The binder covers a long, mostly helical surface of the phosphate transport system regulatory protein PhoU from Eubacteriales. Leucine, isoleucine, valine and methionine make up much of this surface, interspersed with charged and polar side chains. The binder is an 85-residue miniprotein that lays two helices against it. All structures and binding effects described here are computed, and none comes from an experiment.

Target sequence: MRNLEPHEGGSGSLLEIVDMMCSAVEAMAGVVRKQAILIEQAEIAGAVFDDDLSEARKQLETDLDKIEYKMRRL

Starting binder sequence: MSEEGKKSLKELIDELRKVHRKSLRGQVKSLKKLIKKIKEAGLKEKFADEVKDLVWFIKMQYELGKKIGVHDKFVEEVLKELEKS

In silico complex, binder last:
Amino acid sequence: MRNLEPHEGGSGSLLEIVDMMCSAVEAMAGVVRKQAILIEQAEIAGAVFDDDLSEARKQLETDLDKIEYKMRRL
Amino acid sequence: MSEEGKKSLKELIDELRKVHRKSLRGQVKSLKKLIKKIKEAGLKEKFADEVKDLVWFIKMQYELGKKIGVHDKFVEEVLKELEKS
């Protein structure tokens, strides 16, 4: 059992903050992927989106991958 | 077979917009909570770059949202606030 609390609150807060960041990024990733599915379903149903949307989505997914990579190194 | 298994284009677009708006609102609120926690821990400088990356990423999602018809004044105002800090 390694629960030393009195003066390691800073260390515990650090781990909690890292966990909160990673959780936020994972939630973002889940939403981005759900949105991609909904856009695809709309396209199958007949929606026509501009090429700007497709390129914007590709860039967003690339940036998400970079953020996920950085968060794993924390 | 059931017609209930097939959504209309309007319903799919409405759901897309609703999911995106709810996500943006949740993300900006969660980020504000995270920033407050970082500040209370005295770690603002340690995580400054990471916070900037997250604010920027939410802004990019907001800009994409406008391309699909999502406009949200609350999200816009919170993002302006976060970009200043």

The binder's first helix follows the target from the loop at Gly46 and Ala47 back to Glu16. Its second helix covers target residues from Leu14 to Met28 and from Leu53 to Met71. Every change is made in the binder and judged against the running best, initially the starting design.

Trial 1 makes the change Leu64Asp, and predicted affinity is higher. The binder's leucine, in the second helix, rests against target Leu53, Ala56 and Arg57, whereas aspartate only grazes these residues and Leu60. An acid may suit the positive charge of target Arg57, but no salt bridge appears, so the contacts leave the gain largely unexplained. Asp64 is carried forward.

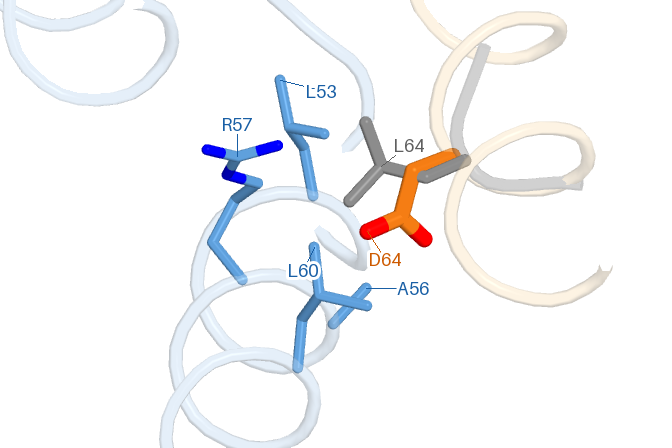
Leu64Asp is shown beside target Leu53, Ala56, Arg57 and Leu60, with the old side chain gray, the new one orange and target residues blue. Here and below, any dashes link polar atoms that lie close in one sampled model; the text follows the consensus of the predictions, so the two can differ.

Trial 2 combines Lys46Tyr with Ile68Leu and gives lower predicted affinity. At opposite ends of the second helix, both positions keep their partners: target Leu14 for position 46, and target Phe49 and Leu53 for position 68. The new shapes may fit less well, but neither change can be singled out, and both are dropped.

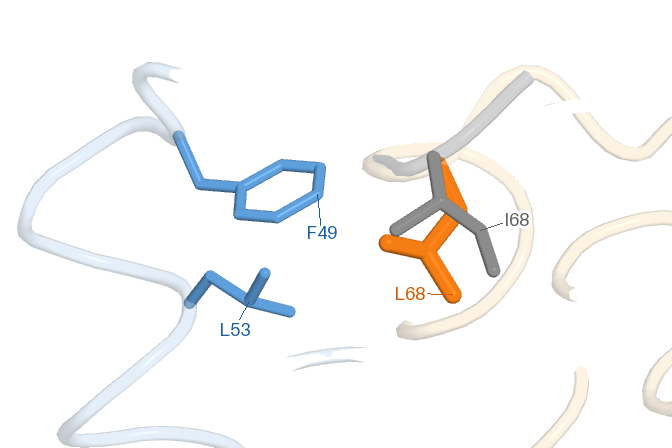
Ile68Leu is shown with target Phe49 and Leu53.

With Leu12Gln and Phe57Ile in trial 3, predicted affinity is much lower. Binder Phe57 lies among target Met28, Val32, Leu60, Asp63, Leu64 and Ile67, while binder Leu12 touches target Ala42. The variant docks differently, placing Ile57 against target Val31 and Lys34, and Gln12 against target Leu74. Losing a large ring and a nonpolar contact together plausibly undermines the original arrangement.

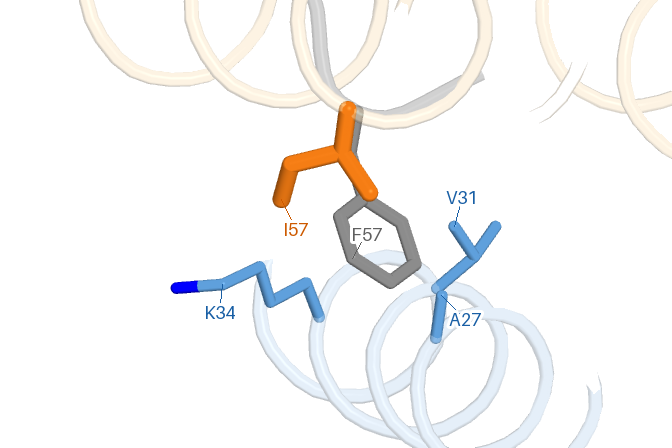
Phe57Ile appears with target Ala27, Val31 and Lys34, the old binder superimposed on the new pose.

Trial 4 introduces Leu34Arg, for which predicted affinity is much lower. This first-helix leucine lies on target Met20 and Met21. Arginine retains both, reaches target Ala24 and forms a hydrogen bond to the Met20 backbone, but binder Lys37 loses its salt bridge to target Glu16, and binder Glu50 leaves Met21. These losses, along with a charge on a nonpolar patch, probably outweigh the added contacts.

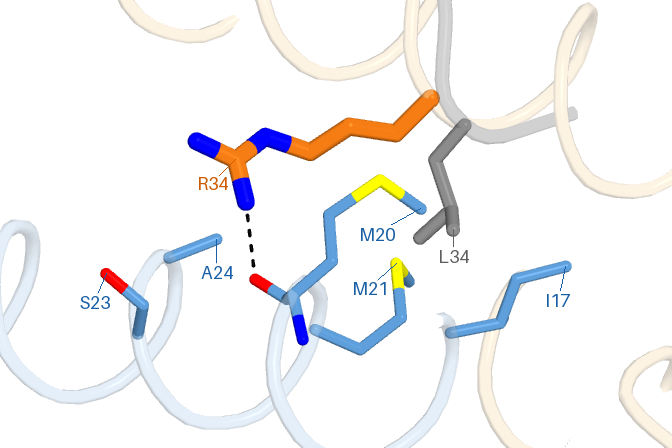
Leu34Arg is drawn among target Ile17, Met20, Met21, Ser23 and Ala24.

Asp53Trp and Trp56Asn, paired in trial 5, give much lower predicted affinity. Position 53 exchanges a salt bridge with target Lys70 for nonpolar contact with target Ile67. One helical turn away, Trp56 leans on target Asp63, whereas the smaller asparagine finds no lasting partner. Either loss could account for the decline.

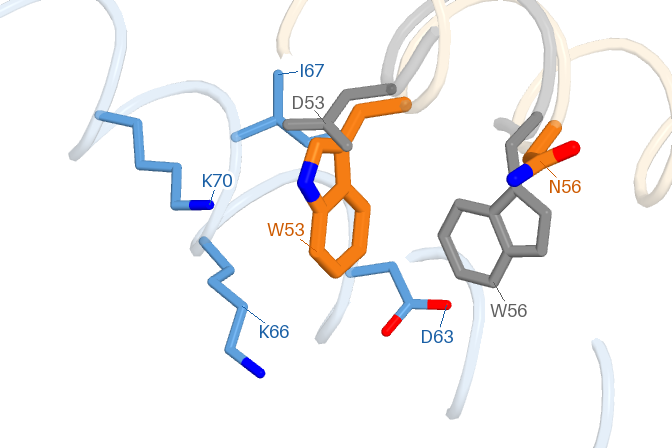
Asp53Trp and Trp56Asn are shown with target Asp63, Lys66, Ile67 and Lys70.

Trial 6 tests Asp53Glu alone, and predicted affinity is much lower. Glutamate keeps the salt bridge to target Lys70 and also lies against that residue, so the contacts do not explain the drop. Its extra methylene may impose a less favorable geometry or cost more to hold still. The running best retains Asp53.

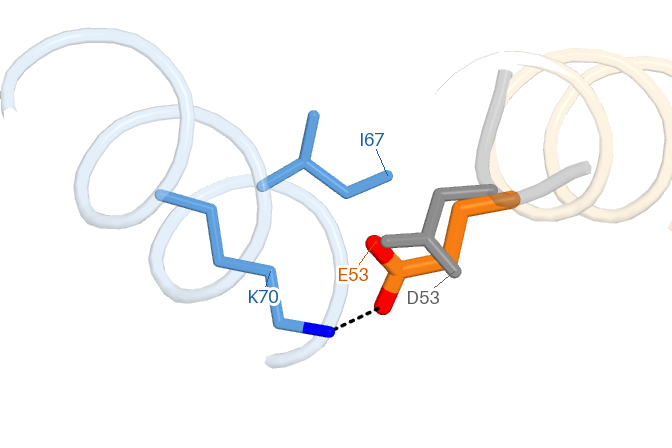
Asp53Glu appears beside target Ile67 and Lys70.

In trial 7, Leu34Ile and Phe47Ser together make predicted affinity much lower. In the running best, Leu34 covers target Met20 and Met21, and Phe47 spans target Leu14, Ile17, Val18 and Met21. The variant cannot be placed reliably on the target, so its contacts are unknown. A small polar serine would be a poor substitute for the ring on this hydrophobic patch, although the branching of Ile34 could also contribute.

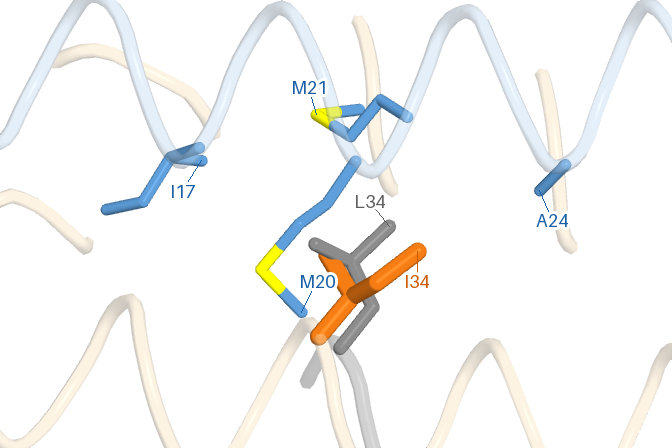
Leu34Ile is shown with target Ile17, Met20, Met21 and Ala24.

Trial 8 makes the change Lys37Ile, with much lower predicted affinity. Lysine lays its chain along target Glu16 and Met20 and pairs its charge with Glu16. With isoleucine, the binder adopts another placement, in which position 37 meets target Phe49. The charge pair may therefore help to set the register of the helices, which a nonpolar side chain would do less specifically.

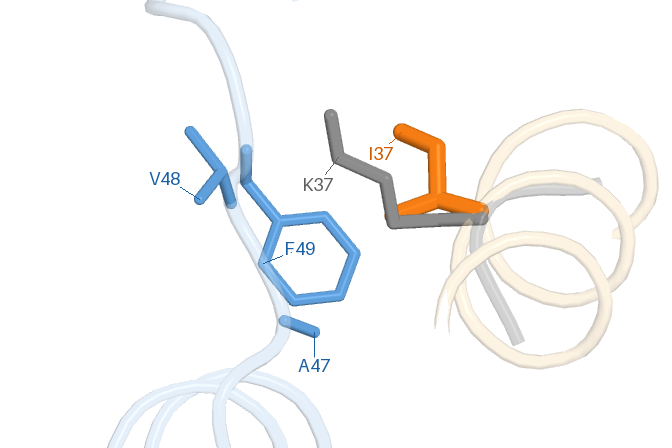
Lys37Ile appears with target Ala47, Val48 and Phe49, the old binder superimposed on the new pose.

For Gln27Met in trial 9, predicted affinity is much lower. Both side chains reach from the first helix to target Met28, while elsewhere binder Phe57 loses contact with target Asp63. These modest differences do not readily explain so large an effect, but a nonpolar neighbor is evidently no guarantee that a more hydrophobic residue helps. Gln27 stays.

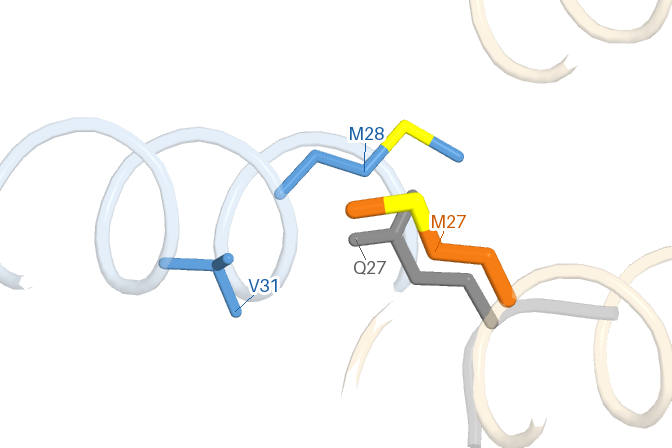
Gln27Met is drawn beside target Met28 and Val31.

Trial 10 introduces Lys67Met, and predicted affinity is higher. Lysine, late in the second helix, only brushes target Asp52, Leu53 and Ala56. Methionine settles against all three and target Asp50, although binder H\u200bis20 loosens its contact with target Gln35. The lysine forms no salt bridge despite the nearby acids, so a flexible, uncharged chain probably gains packing at little cost. Met67 joins Asp64 in the running best.

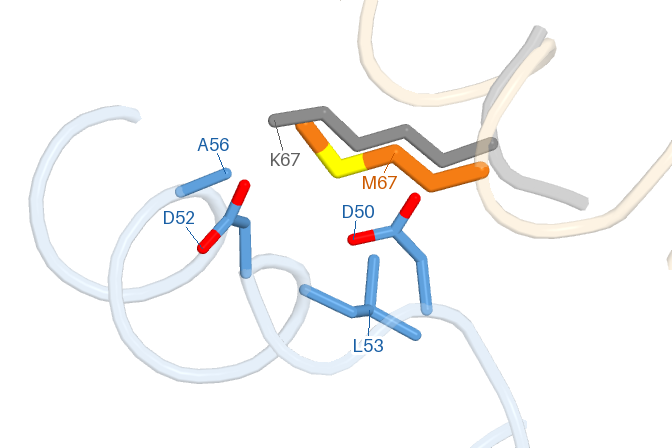
Lys67Met is shown with target Asp50, Asp52, Leu53 and Ala56.

Val19Tyr and His20Thr come together in trial 11 and yield higher predicted affinity. Valine touches target Lys34 and Leu38, and the larger tyrosine extends this coverage to Val31 and Gln35. Next to it on the first helix, threonine forms a hydrogen bond to target Gln35, which histidine only skims in the running best. Broader packing and the polar pairing may both help, and the two changes are carried forward together.

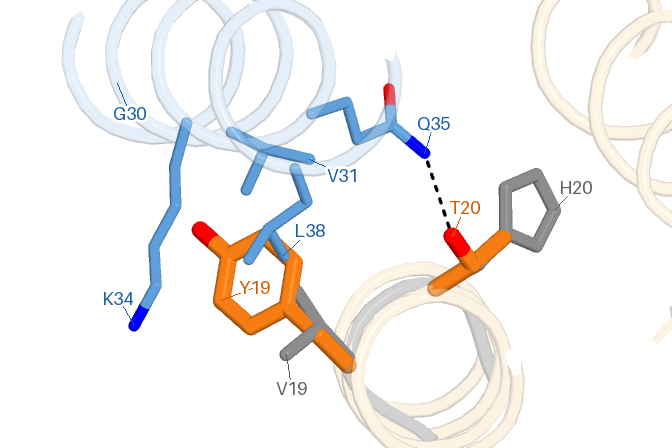
Val19Tyr and His20Thr appear with target Gly30, Val31, Lys34, Gln35 and Leu38.

Trial 12 pairs Ile13Leu with Tyr19Phe and leaves predicted affinity about the same. Position 13 shifts along the target loop from Ala47 to Phe49. Phenylalanine at position 19 keeps all of tyrosine's partners, suggesting that the ring matters more than the hydroxyl, unless the two changes offset each other. Neither is adopted.

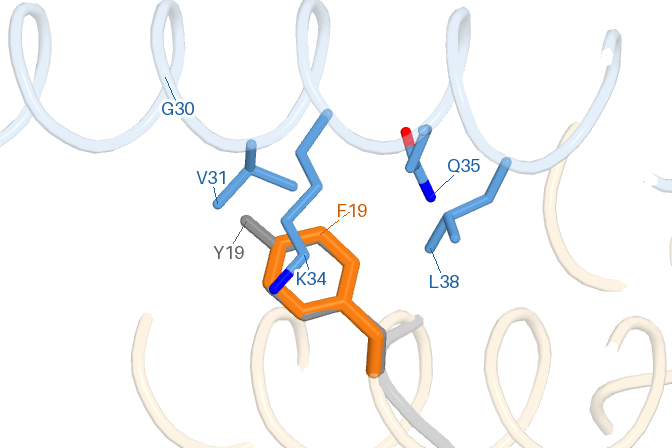
Tyr19Phe is drawn with target Gly30, Val31, Lys34, Gln35 and Leu38.

With Phe57Asn in trial 13, predicted affinity is lower. The ring fills a site lined by target Met28, Leu60, Asp63, Leu64 and Ile67, whose nonpolar members asparagine scarcely reaches. Binder Trp56 and Asp64 also lose their respective contacts with target Asp63 and Ala56. Made alone, this change supports the inference that the site favors a large hydrophobic side chain.

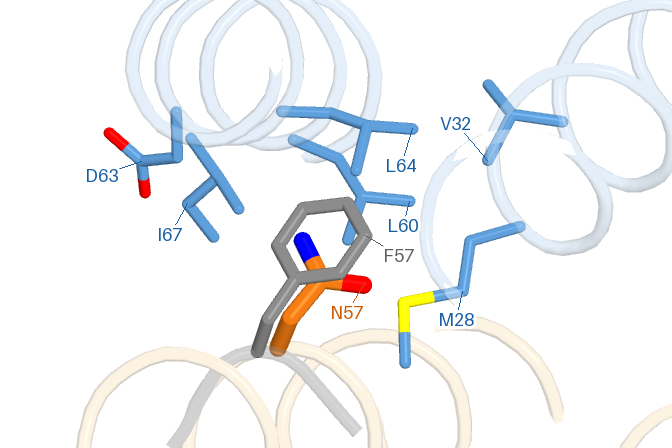
Phe57Asn is shown among target Met28, Val32, Leu60, Asp63, Leu64 and Ile67.

Trial 14 combines Lys46Met and Asp64Ala, and predicted affinity is essentially unchanged. Methionine has less contact with target Leu14 than lysine does. Alanine trades aspartate's contact with target Ala56 for glancing approaches to Leu53, Ala56 and Leu60. Neither charge appears essential, so the gain in trial 1 may owe more to removing leucine than to adding an acid. The running best stands.

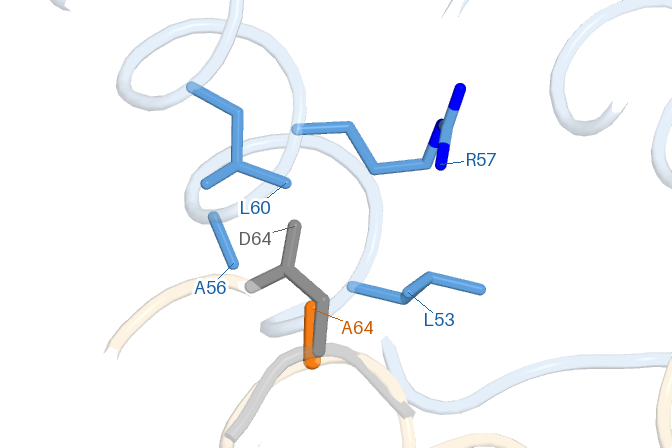
Asp64Ala appears beside target Leu53, Ala56, Arg57 and Leu60.

Leu54Tyr, in trial 15, gives similar predicted affinity. From the middle of the second helix, leucine touches target Met28, and tyrosine additionally reaches Met21, Val25 and Ile67. Meanwhile, binder Phe47 parts from target Val18, and binder Glu50 from target Met71. The larger ring seems to gain contact at its neighbors' expense, and Leu54 is retained.

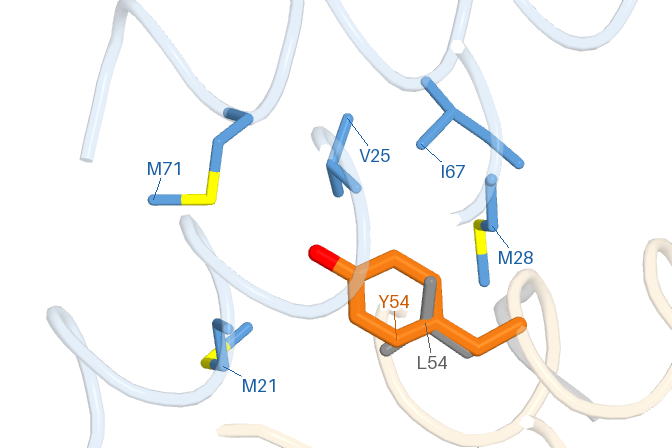
Leu54Tyr is drawn with target Met21, Val25, Met28, Ile67 and Met71.

Trial 16 tests Ile68Phe, and predicted affinity stays about level. Either side chain rests on target Phe49 and Leu53, with small rearrangements elsewhere, including a move of binder Ile13 from target Ala47 to Phe49. The site apparently accommodates a ring without offering it new partners, and Ile68 remains.

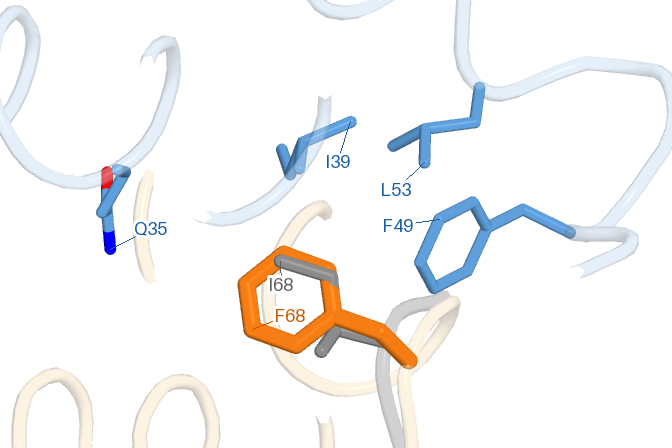
Ile68Phe is shown with target Gln35, Ile39, Phe49 and Leu53.

In trial 17, Glu15Asp makes little difference to predicted affinity. Glutamate on the first helix lies against target Leu38, which the shorter aspartate hardly reaches. That contact probably contributes little, since binder Leu16 and Tyr19 also cover the same leucine. The change is not kept.

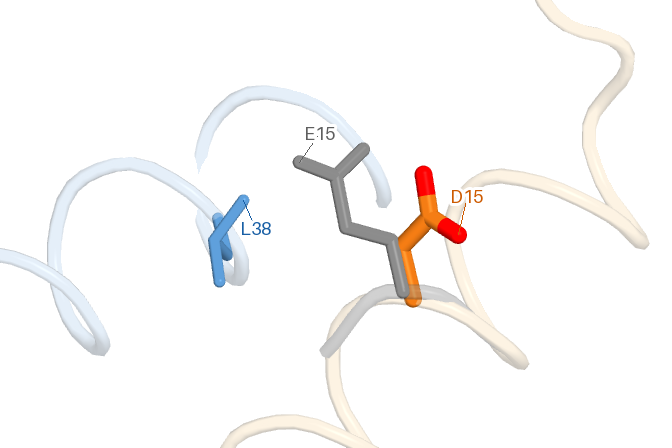
Glu15Asp appears beside target Leu38.

The best design overall comes from trial 11 and carries Val19Tyr, His20Thr, Leu64Asp and Lys67Met. Its predicted affinity is much higher than that of the starting design, and its interface is modelled with confidence.

Final binder sequence: MSEEGKKSLKELIDELRKYTRKSLRGQVKSLKKLIKKIKEAGLKEKFADEVKDLVWFIKMQYEDGKMIGVHDKFVEEVLKELEKS

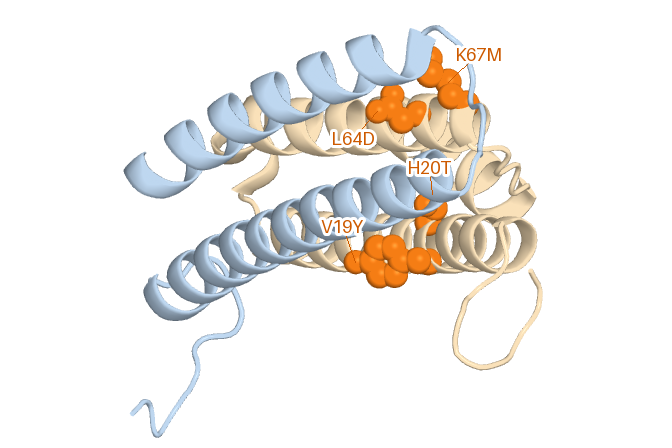
The whole final complex is shown with the target pale blue, the binder pale orange and side chains that differ from the start as orange spheres.

Against this target, the predictions favor hydrophobic anchors flanked by specific charge pairs. On the binder, these are a large ring at position 57, leucine at 34 and, less certainly, phenylalanine at 47, with Lys37 facing target Glu16 and Asp53 facing target Lys70. They also favor methionine at 67, glutamine at 27, a small residue in place of leucine at 64, and an aromatic ring at 19 combined with threonine at 20, beside target Gln35.

The changes to avoid, by the same predictions, are arginine on the target's Met20 and Met21 patch, a small polar residue at binder position 57, and disturbance of either salt bridge, even by lengthening aspartate to glutamate. Extra bulk at binder positions 54 and 68 is tolerated but brings no expected gain in affinity.